Heavy-chain variants of an antibody Fv modelled against an Acinetobacter plasmid stabilization system protein

Target, Acinetobacter plasmid stabilization system protein: MKVIFTKQAENDLEQIADFIALDNPIRALSFIKELEQKSLAIADMPKAFPIVSELPELNIRRRVYQNYSIFFCIEVEGIFIVRILNSTMNYTALFES

Starting Fv, numbered sequentially along each chain: VH: EVQLVESGGGLVQPGGSLRLSCAASGFTFKFYTMHWVRQAPGKGLEWVASIYVFDGDTSYADSVKGRFTISADTSKNTAYLQMNSLRAEDTAVYYCAREGNSYYVGGRNRYFDYWGQGTLVTVSS VL: DIQMTQSPSSLSASVGDRVTITCRASQSISSYLAWYQQKPGKAPKLLIYSASSLQSGVPSRFSGSRSGTDFTLTISSLQPEDFATYYCQQYKSLPLTFGQGTKVEIK

Predicted starting complex, target first:
Amino acid sequence: MKVIFTKQAENDLEQIADFIALDNPIRALSFIKELEQKSLAIADMPKAFPIVSELPELNIRRRVYQNYSIFFCIEVEGIFIVRILNSTMNYTALFES
Amino acid sequence: EVQLVESGGGLVQPGGSLRLSCAASGFTFKFYTMHWVRQAPGKGLEWVASIYVFDGDTSYADSVKGRFTISADTSKNTAYLQMNSLRAEDTAVYYCAREGNSYYVGGRNRYFDYWGQGTLVTVSS
Amino acid sequence: DIQMTQSPSSLSASVGDRVTITCRASQSISSYLAWYQQKPGKAPKLLIYSASSLQSGVPSRFSGSRSGTDFTLTISSLQPEDFATYYCQQYKSLPLTFGQGTKVEIK
């Protein structure tokens, strides 16, 4: 099963990299690789990660890695990475409105 | 399998209007950028417009800006091109095309991995 | 706007020949270049993306390369089904632009 990064997810990763690079450019690069690896690994057992309880009808699932949440959904052509956001963010507004 | 089927082409007078449709199937339409690309008879390819279906973000070639509107309806899995104030130089086969997706971080993907078979628009007096 | 200049405009070759088509960008586009094949009366078909990456299902006799702003499509051993017009397309920036095409004719 393929993992596909949406335009929103690519933009989220760029913003995360830019934020970390203010203090630690080497860590920014390595952390983006870690997030990519965690995203790709979702394909091993995609249904092992829970559906976002606040938005059950959207069938969006979440994988947590450190301070970030990788939001994804399972579709016929693969797993779409929809957003990658800081876990403390109020993300329900981003999906509902 | 991915399919794109254009419709709505035909003969129209200068200054007239047409609406083209691109019916999509075999993929999750809302996560893709859809494009219109045209080809005048015996000529090369010209990019016309794009829409990222998810958020409705659009872009247009300068030659059509202000006259053409691209749109999409996720409930029908269909992209549209509304063409107004048509000119003779708009005569072409209009293709619907799907932009490729990124399978790794940092991939740039504004190439067209699937195309429809096209619909002919003829603008003549 | 980024202009794409293809050469030659047309060529004739025999089955089994090595065919080379060149596309030059008017400014740096990194490796953001695709190649398409279009047969008469048909839609274009993607052959190469990212200058040198072969699209799934495309025969391995097709290859792409980059040297600066010069890009090359090579058909290592021309087959009868390779009669077509070939287009390059840059995707570094909008507007997306194509070369004018190269018509490949079989002798």

All structures and outcomes reported here came from model predictions, not from experiments.

1. The heavy-chain F31Y/Y103P/Y104M variant showed greatly reduced predicted binding. In the starting design, Phe31 lay against target Thr6, Cys73, Phe80 and Val82, Tyr103 rested on target Lys2 and Ile4, and Tyr104 only grazed the target. The variant could not be placed reliably. A hydroxyl on a largely nonpolar patch or a proline constraining CDR-H3 may have been responsible, but the effects were not separable. The starting design remained the parent sequence.

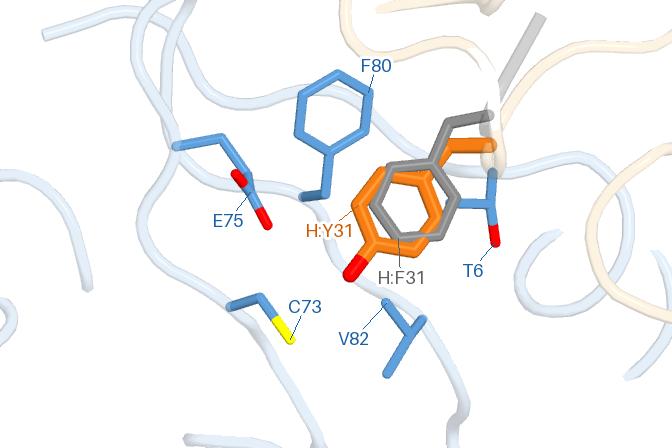
Heavy-chain F31Y near target Thr6, Cys73, Phe80 and Val82, with the old side chain in gray, the new one in orange and target residues in blue. These views use one predicted model apiece and draw its polar contacts as dashes; the text follows the consensus of the predictions, so the two can differ.

2. In the model, heavy-chain D55M appeared to be neutral. Asp55, in CDR-H2, had brushed target Gln8, whereas the longer, nonpolar methionine reached toward target Arg83, Leu94 and Ser97. These contacts were also marginal, which may explain the lack of effect. The mutation was not retained.

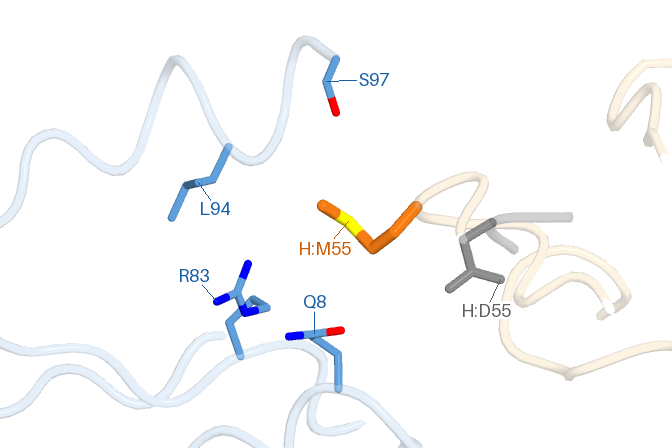
Heavy-chain D55M with target Gln8, Arg83, Leu94 and Ser97.

3. The heavy-chain Y52Q/D55M/Y103E variant was compared with the parent sequence, and its predicted binding was judged better. Gln52 kept the hydrogen bond to target Gln8 without the tyrosine's packing, and Met55 now settled against target Gln8 and Phe95. Glu103 gave up contact with target Ile4 but formed a salt bridge with Lys2. Heavy-chain Lys30 also paired with target Glu75, while heavy-chain Ser102 lost its hydrogen bond to target Glu10. Better charge pairing plausibly contributed, although no single mutation could be credited. All three were carried forward.

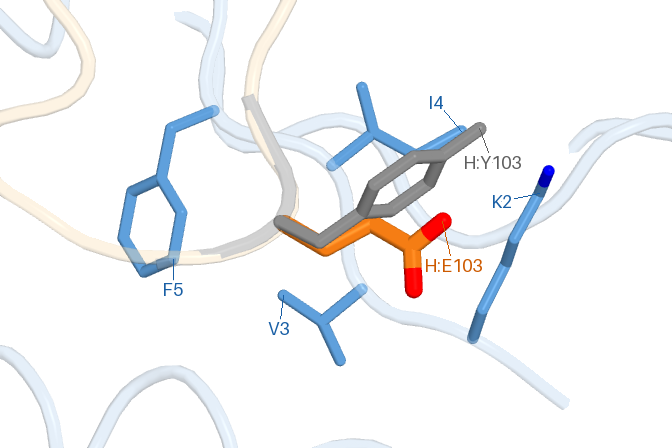
Heavy-chain Y103E with target Lys2, Val3, Ile4 and Phe5.

4. With heavy-chain Y104T, the Fv was predicted to bind about as tightly as the parent sequence. Both side chains at this CDR-H3 position only skimmed target Phe5, Glu10 and Glu36, suggesting that the aromatic ring contributed little. Tyr104 was kept.

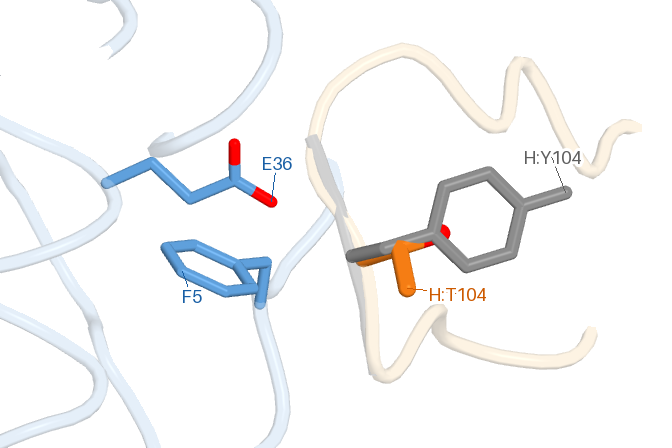
Heavy-chain Y104T with target Phe5 and Glu36.

5. The heavy-chain G100T variant showed improved predicted binding. Neither residue made a persistent contact with the target, and neighbouring Asn101 lost its packing against target Phe5, so the contacts did not explain the gain. A β-branched residue in place of glycine may have steadied CDR-H3. This variant became the parent sequence.

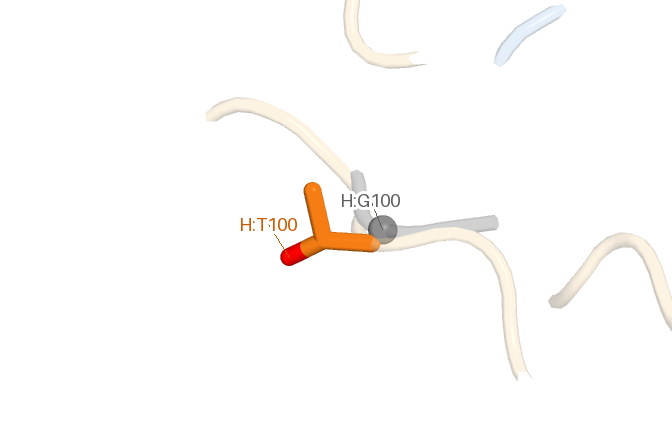
Heavy-chain G100T, with no target residue close enough to be drawn.

6. According to the calculations, heavy-chain Q52R appeared to compromise binding. Like Gln52 in this parent sequence, Arg52 made only glancing contact with target Lys7, Gln8 and Asn11. Several CDR-H3 residues gained contacts with Lys7, but the bridge from heavy-chain Lys30 to target Glu75 and the contact of heavy-chain Phe54 with target Ile60 were lost. A bulky positive side chain beside Lys7 may have shifted the interface. Gln52 was retained.

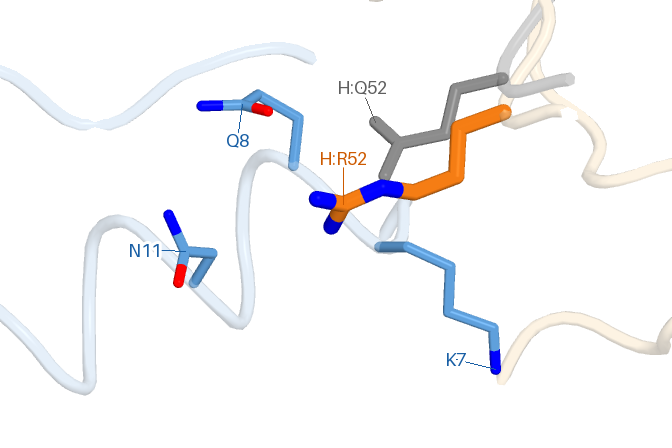
Heavy-chain Q52R with target Lys7, Gln8 and Asn11.

7. The heavy-chain Y32G variant was assessed against the parent sequence, and its modelled binding was judged far worse. Tyr32, in CDR-H1, had hydrogen-bonded to target Glu77 and packed against Glu77 and Phe80. Glycine could supply neither the hydroxyl nor the ring, and no dependable binding geometry emerged, suggesting that this tyrosine was an anchor. The mutation was discarded.

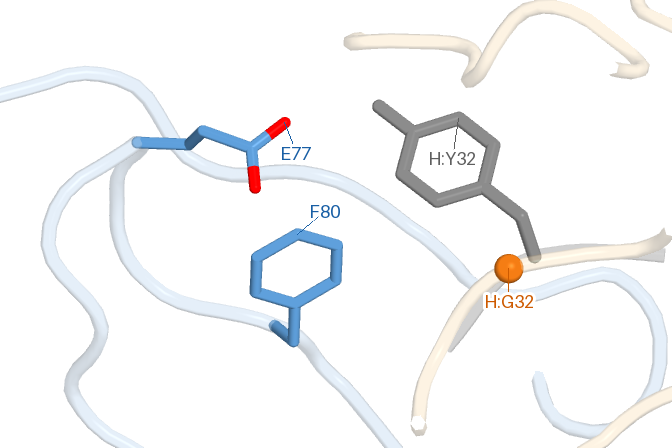
Heavy-chain Y32G with target Glu77 and Phe80.

8. With heavy-chain Y32L, M55Y and S102D together, the Fv was predicted to bind much more loosely. The complex was too uncertain for new contacts to be assigned. Leucine lacked the hydroxyl that Tyr32 offered target Glu77, and tyrosine added bulk where Met55 had met target Gln8. Aspartate placed a negative charge near target Glu10, at a position whose backbone had bonded to that of Phe5. Any of these could have contributed, and none was kept.

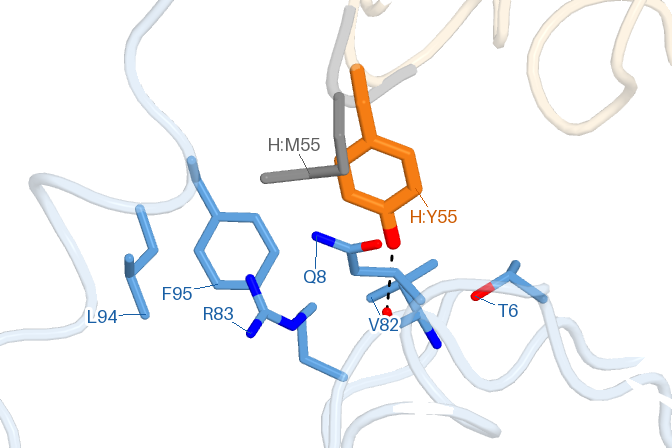
Heavy-chain M55Y with target Thr6, Gln8, Val82, Arg83, Leu94 and Phe95.

9. The heavy-chain G106Y variant showed reduced predicted binding. The backbone of Gly106 had hydrogen-bonded to target Glu10, whereas Tyr106 held no lasting contact. Glycine probably allowed CDR-H3 to approach this helix more closely than a large side chain could. A new contact between heavy-chain Met55 and target Leu94 did not compensate, and Gly106 was retained.

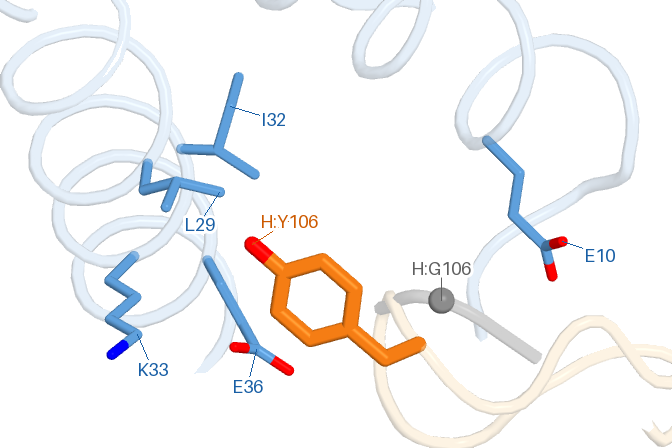
Heavy-chain G106Y with target Glu10, Leu29, Ile32, Lys33 and Glu36.

10. In the predictions, heavy-chain F54N appeared to compromise binding severely. Phe54, in CDR-H2, had sat against a hydrophobic patch formed by target Ile60, Val82 and Phe95, which the small, polar asparagine did not engage. Heavy-chain Lys30 and Tyr32 also lost their hold on target Glu75 and Glu77, suggesting that the ring helped seat CDR-H1 as well. The parent sequence was unchanged.

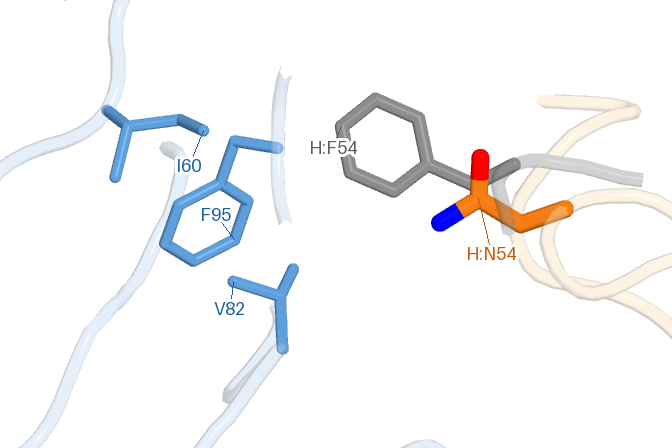
Heavy-chain F54N with target Ile60, Val82 and Phe95.

11. The heavy-chain Y104H variant was set against the parent sequence, and its computed binding was judged about equivalent. Histidine, like tyrosine and threonine before it, lay at the fringe of target Phe5, Glu10 and Glu36, consistent with a tolerant position. The mutation was not adopted.

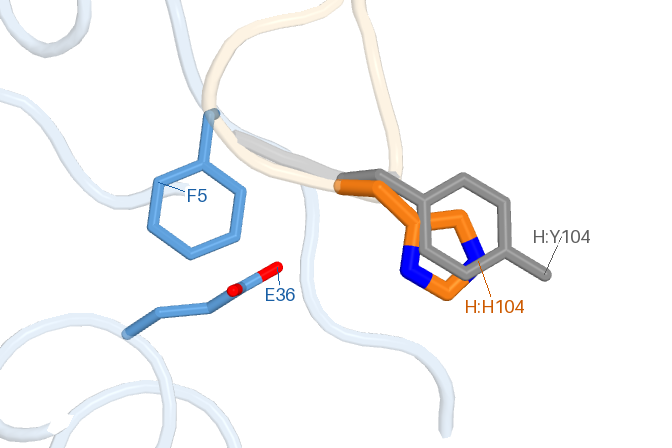
Heavy-chain Y104H with target Phe5 and Glu36.

12. With heavy-chain R110S, the Fv was predicted to bind the target more tightly. Arg110, in CDR-H3, had pressed against target Lys7, bringing like charges together. Ser110 instead hydrogen-bonded to the lysine, and heavy-chain Thr33 and Glu99 gained packing against it. Heavy-chain Met55 also reached target Arg83. Replacing repulsion with a small, neutral hydrogen-bond partner probably accounted for the gain. This variant became the parent sequence.

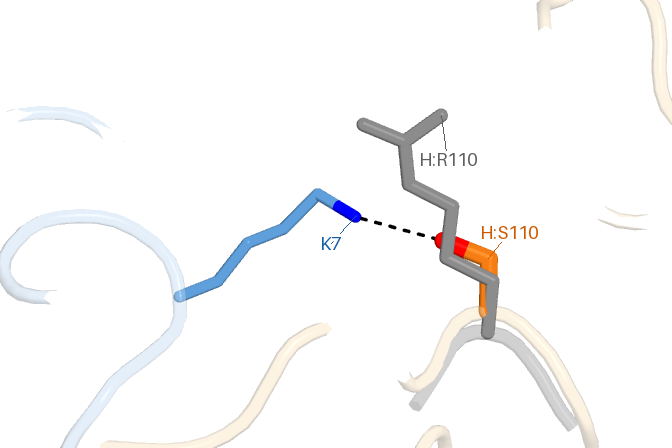
Heavy-chain R110S with target Lys7.

13. The heavy-chain Y32A/S102A/R108K variant showed sharply reduced predicted binding. Ala32 lost the tyrosine's contacts with target Glu77 and Phe80, and Lys108, although still positive, did not maintain the arginine's salt bridge with target Glu14. Ala102 preserved the backbone hydrogen bond to target Phe5. Given the Y32G result, removal of the tyrosine was a likely contributor, but the shares of the three mutations were unresolved. None was carried forward.

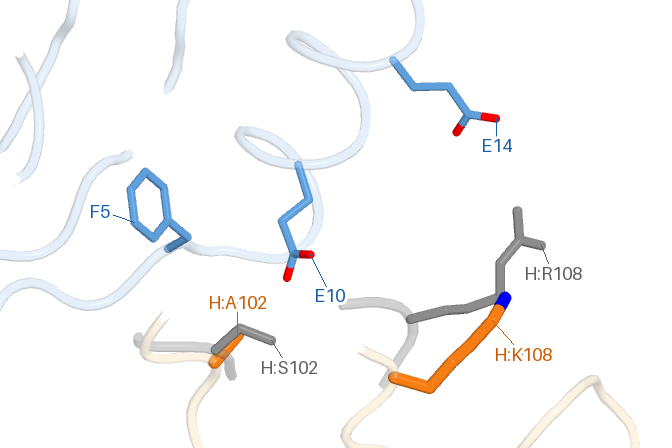
Heavy-chain S102A and R108K with target Phe5, Glu10 and Glu14.

14. In the model, the heavy-chain combination F31N/E99L/N101L appeared to compromise binding heavily. Phe31 had covered target Cys73, Glu75, Phe80 and Val82, Glu99 had formed a salt bridge with target Lys7, and Asn101 had fitted against target Ile4 and Phe5. No credible arrangement was found for the variant. Losing the aromatic ring and the charge pair offered plausible explanations, though neither was tested alone. The parent sequence was kept.

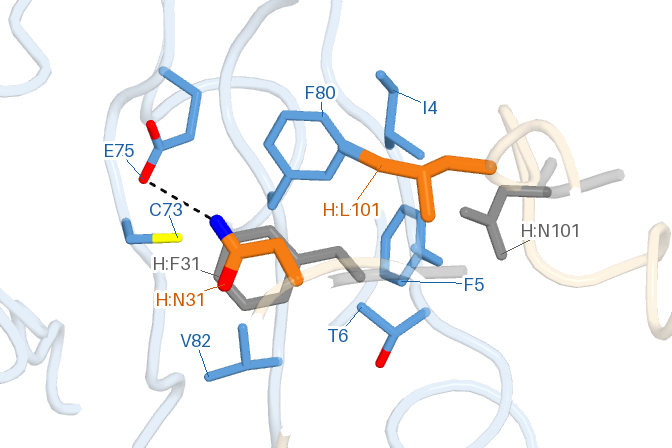
Heavy-chain F31N and N101L with target Ile4, Phe5, Thr6, Cys73, Glu75, Phe80 and Val82.

15. The heavy-chain N101Y variant was compared with the parent sequence, and its predicted binding was judged far worse. Tyr101 kept contact with target Ile4 and hydrogen-bonded to Lys2, but no longer lay against Phe5. Heavy-chain Glu103 lost its salt bridge with Lys2, and heavy-chain Thr33 and Glu99 lost their packing against target Lys7. The larger side chain seemed to gain its hydrogen bond at the expense of the surrounding fit. Asn101 was retained.

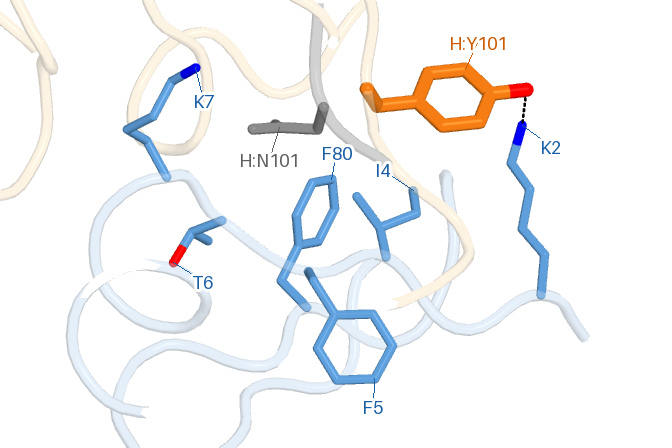
Heavy-chain N101Y with target Lys2, Ile4, Phe5, Thr6, Lys7 and Phe80.

16. With the heavy-chain reversion M55D, the Fv was predicted to bind more loosely. Met55 had spanned target Gln8, Arg83, Leu94 and Phe95, whereas the short, charged aspartate reached only Gln8. Because D55M had been neutral in the starting design, the value of methionine apparently depended on the other mutations, which may have brought it within packing distance of this surface. Met55 was kept.

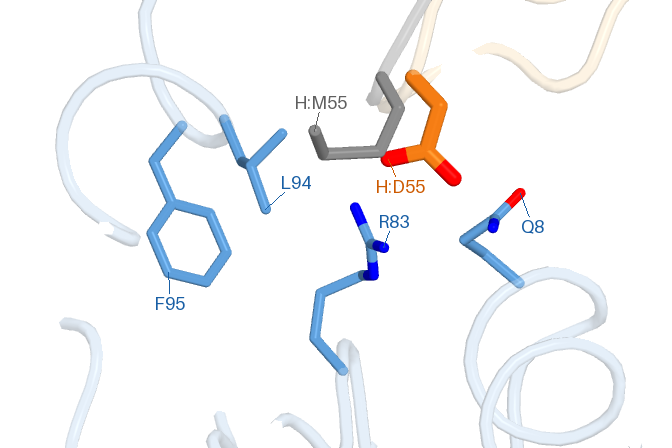
Heavy-chain M55D with target Gln8, Arg83, Leu94 and Phe95.

17. The heavy-chain F27N variant showed much weaker predicted binding. Phe27 had only grazed target Glu77, and Asn27 similarly grazed Glu75 and Glu77. However, heavy-chain Lys30 lost its salt bridge with Glu75, and heavy-chain Tyr32 lost both its hydrogen bond and its packing with Glu77. Phenylalanine here commonly supports CDR-H1 from within the antibody, so the effect was probably indirect, through loop shape. The mutation was discarded.

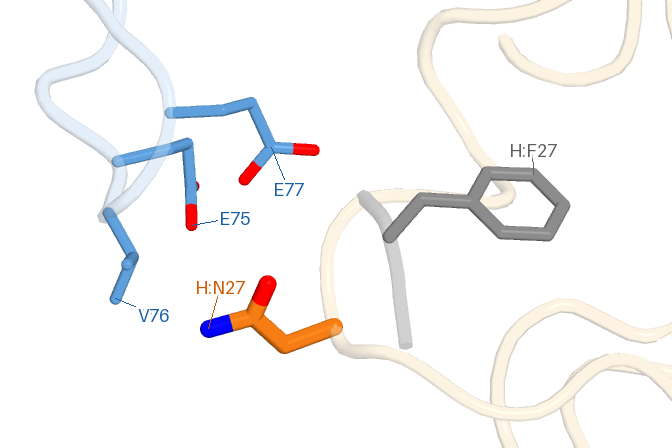
Heavy-chain F27N with target Glu75, Val76 and Glu77, the previous binder being overlaid on the new pose.

The best design overall was variant 12, which carried heavy-chain Y52Q, D55M, G100T, Y103E and R110S with an unchanged light-chain sequence. Its interface was modelled with confidence, and its predicted binding was far better than that of the starting design.

Final Fv: VH: EVQLVESGGGLVQPGGSLRLSCAASGFTFKFYTMHWVRQAPGKGLEWVASIQVFMGDTSYADSVKGRFTISADTSKNTAYLQMNSLRAEDTAVYYCARETNSEYVGGRNSYFDYWGQGTLVTVSS VL: DIQMTQSPSSLSASVGDRVTITCRASQSISSYLAWYQQKPGKAPKLLIYSASSLQSGVPSRFSGSRSGTDFTLTISSLQPEDFATYYCQQYKSLPLTFGQGTKVEIK

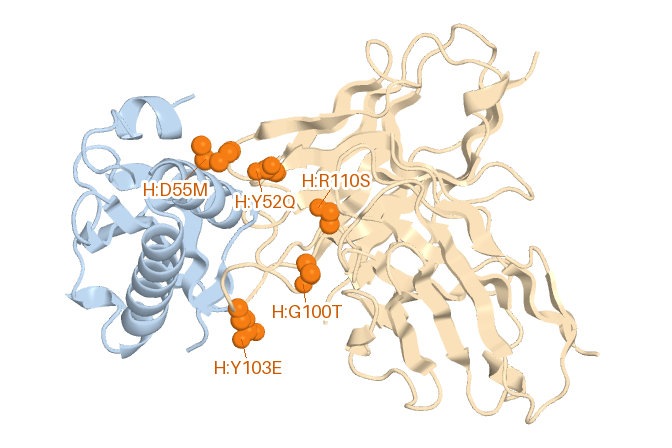
The final complex, with the target in pale blue, the binder in pale orange and side chains that differ from the start as orange spheres.

The predictions favored an interface carried by the heavy-chain loops, with aromatic residues on the target's hydrophobic surfaces. Heavy-chain Phe54 covered target Ile60, Val82 and Phe95, assisted by the long, nonpolar Met55. Heavy-chain Phe31 and Tyr32 met target Phe80, while Thr28, Lys30 and Tyr32 supplied polar partners for target Glu75 and Glu77. Heavy-chain Phe27 and Thr100 were also preferred, probably for loop support.

Around target Lys7, the predictions favored acidic or small polar side chains, namely heavy-chain Glu99 and Ser110, with neutral Gln52 bonding to the adjacent target Gln8. Heavy-chain Glu103 and Arg108 complemented target Lys2 and Glu14, although neither was tested alone. The backbones of heavy-chain Ser102, Val105 and Gly106 bonded to target Phe5, Glu36 and Glu10, respectively, and this close approach suited a compact heavy-chain Asn101 and glycine at 106. Heavy-chain position 104 tolerated threonine or histidine. The heavy-chain changes that the predictions disfavored were arginine near target Lys7, bulky rings at 101 or 106, aspartate at 55 in the final background, and loss of the aromatic side chain at 27, 32 or 54.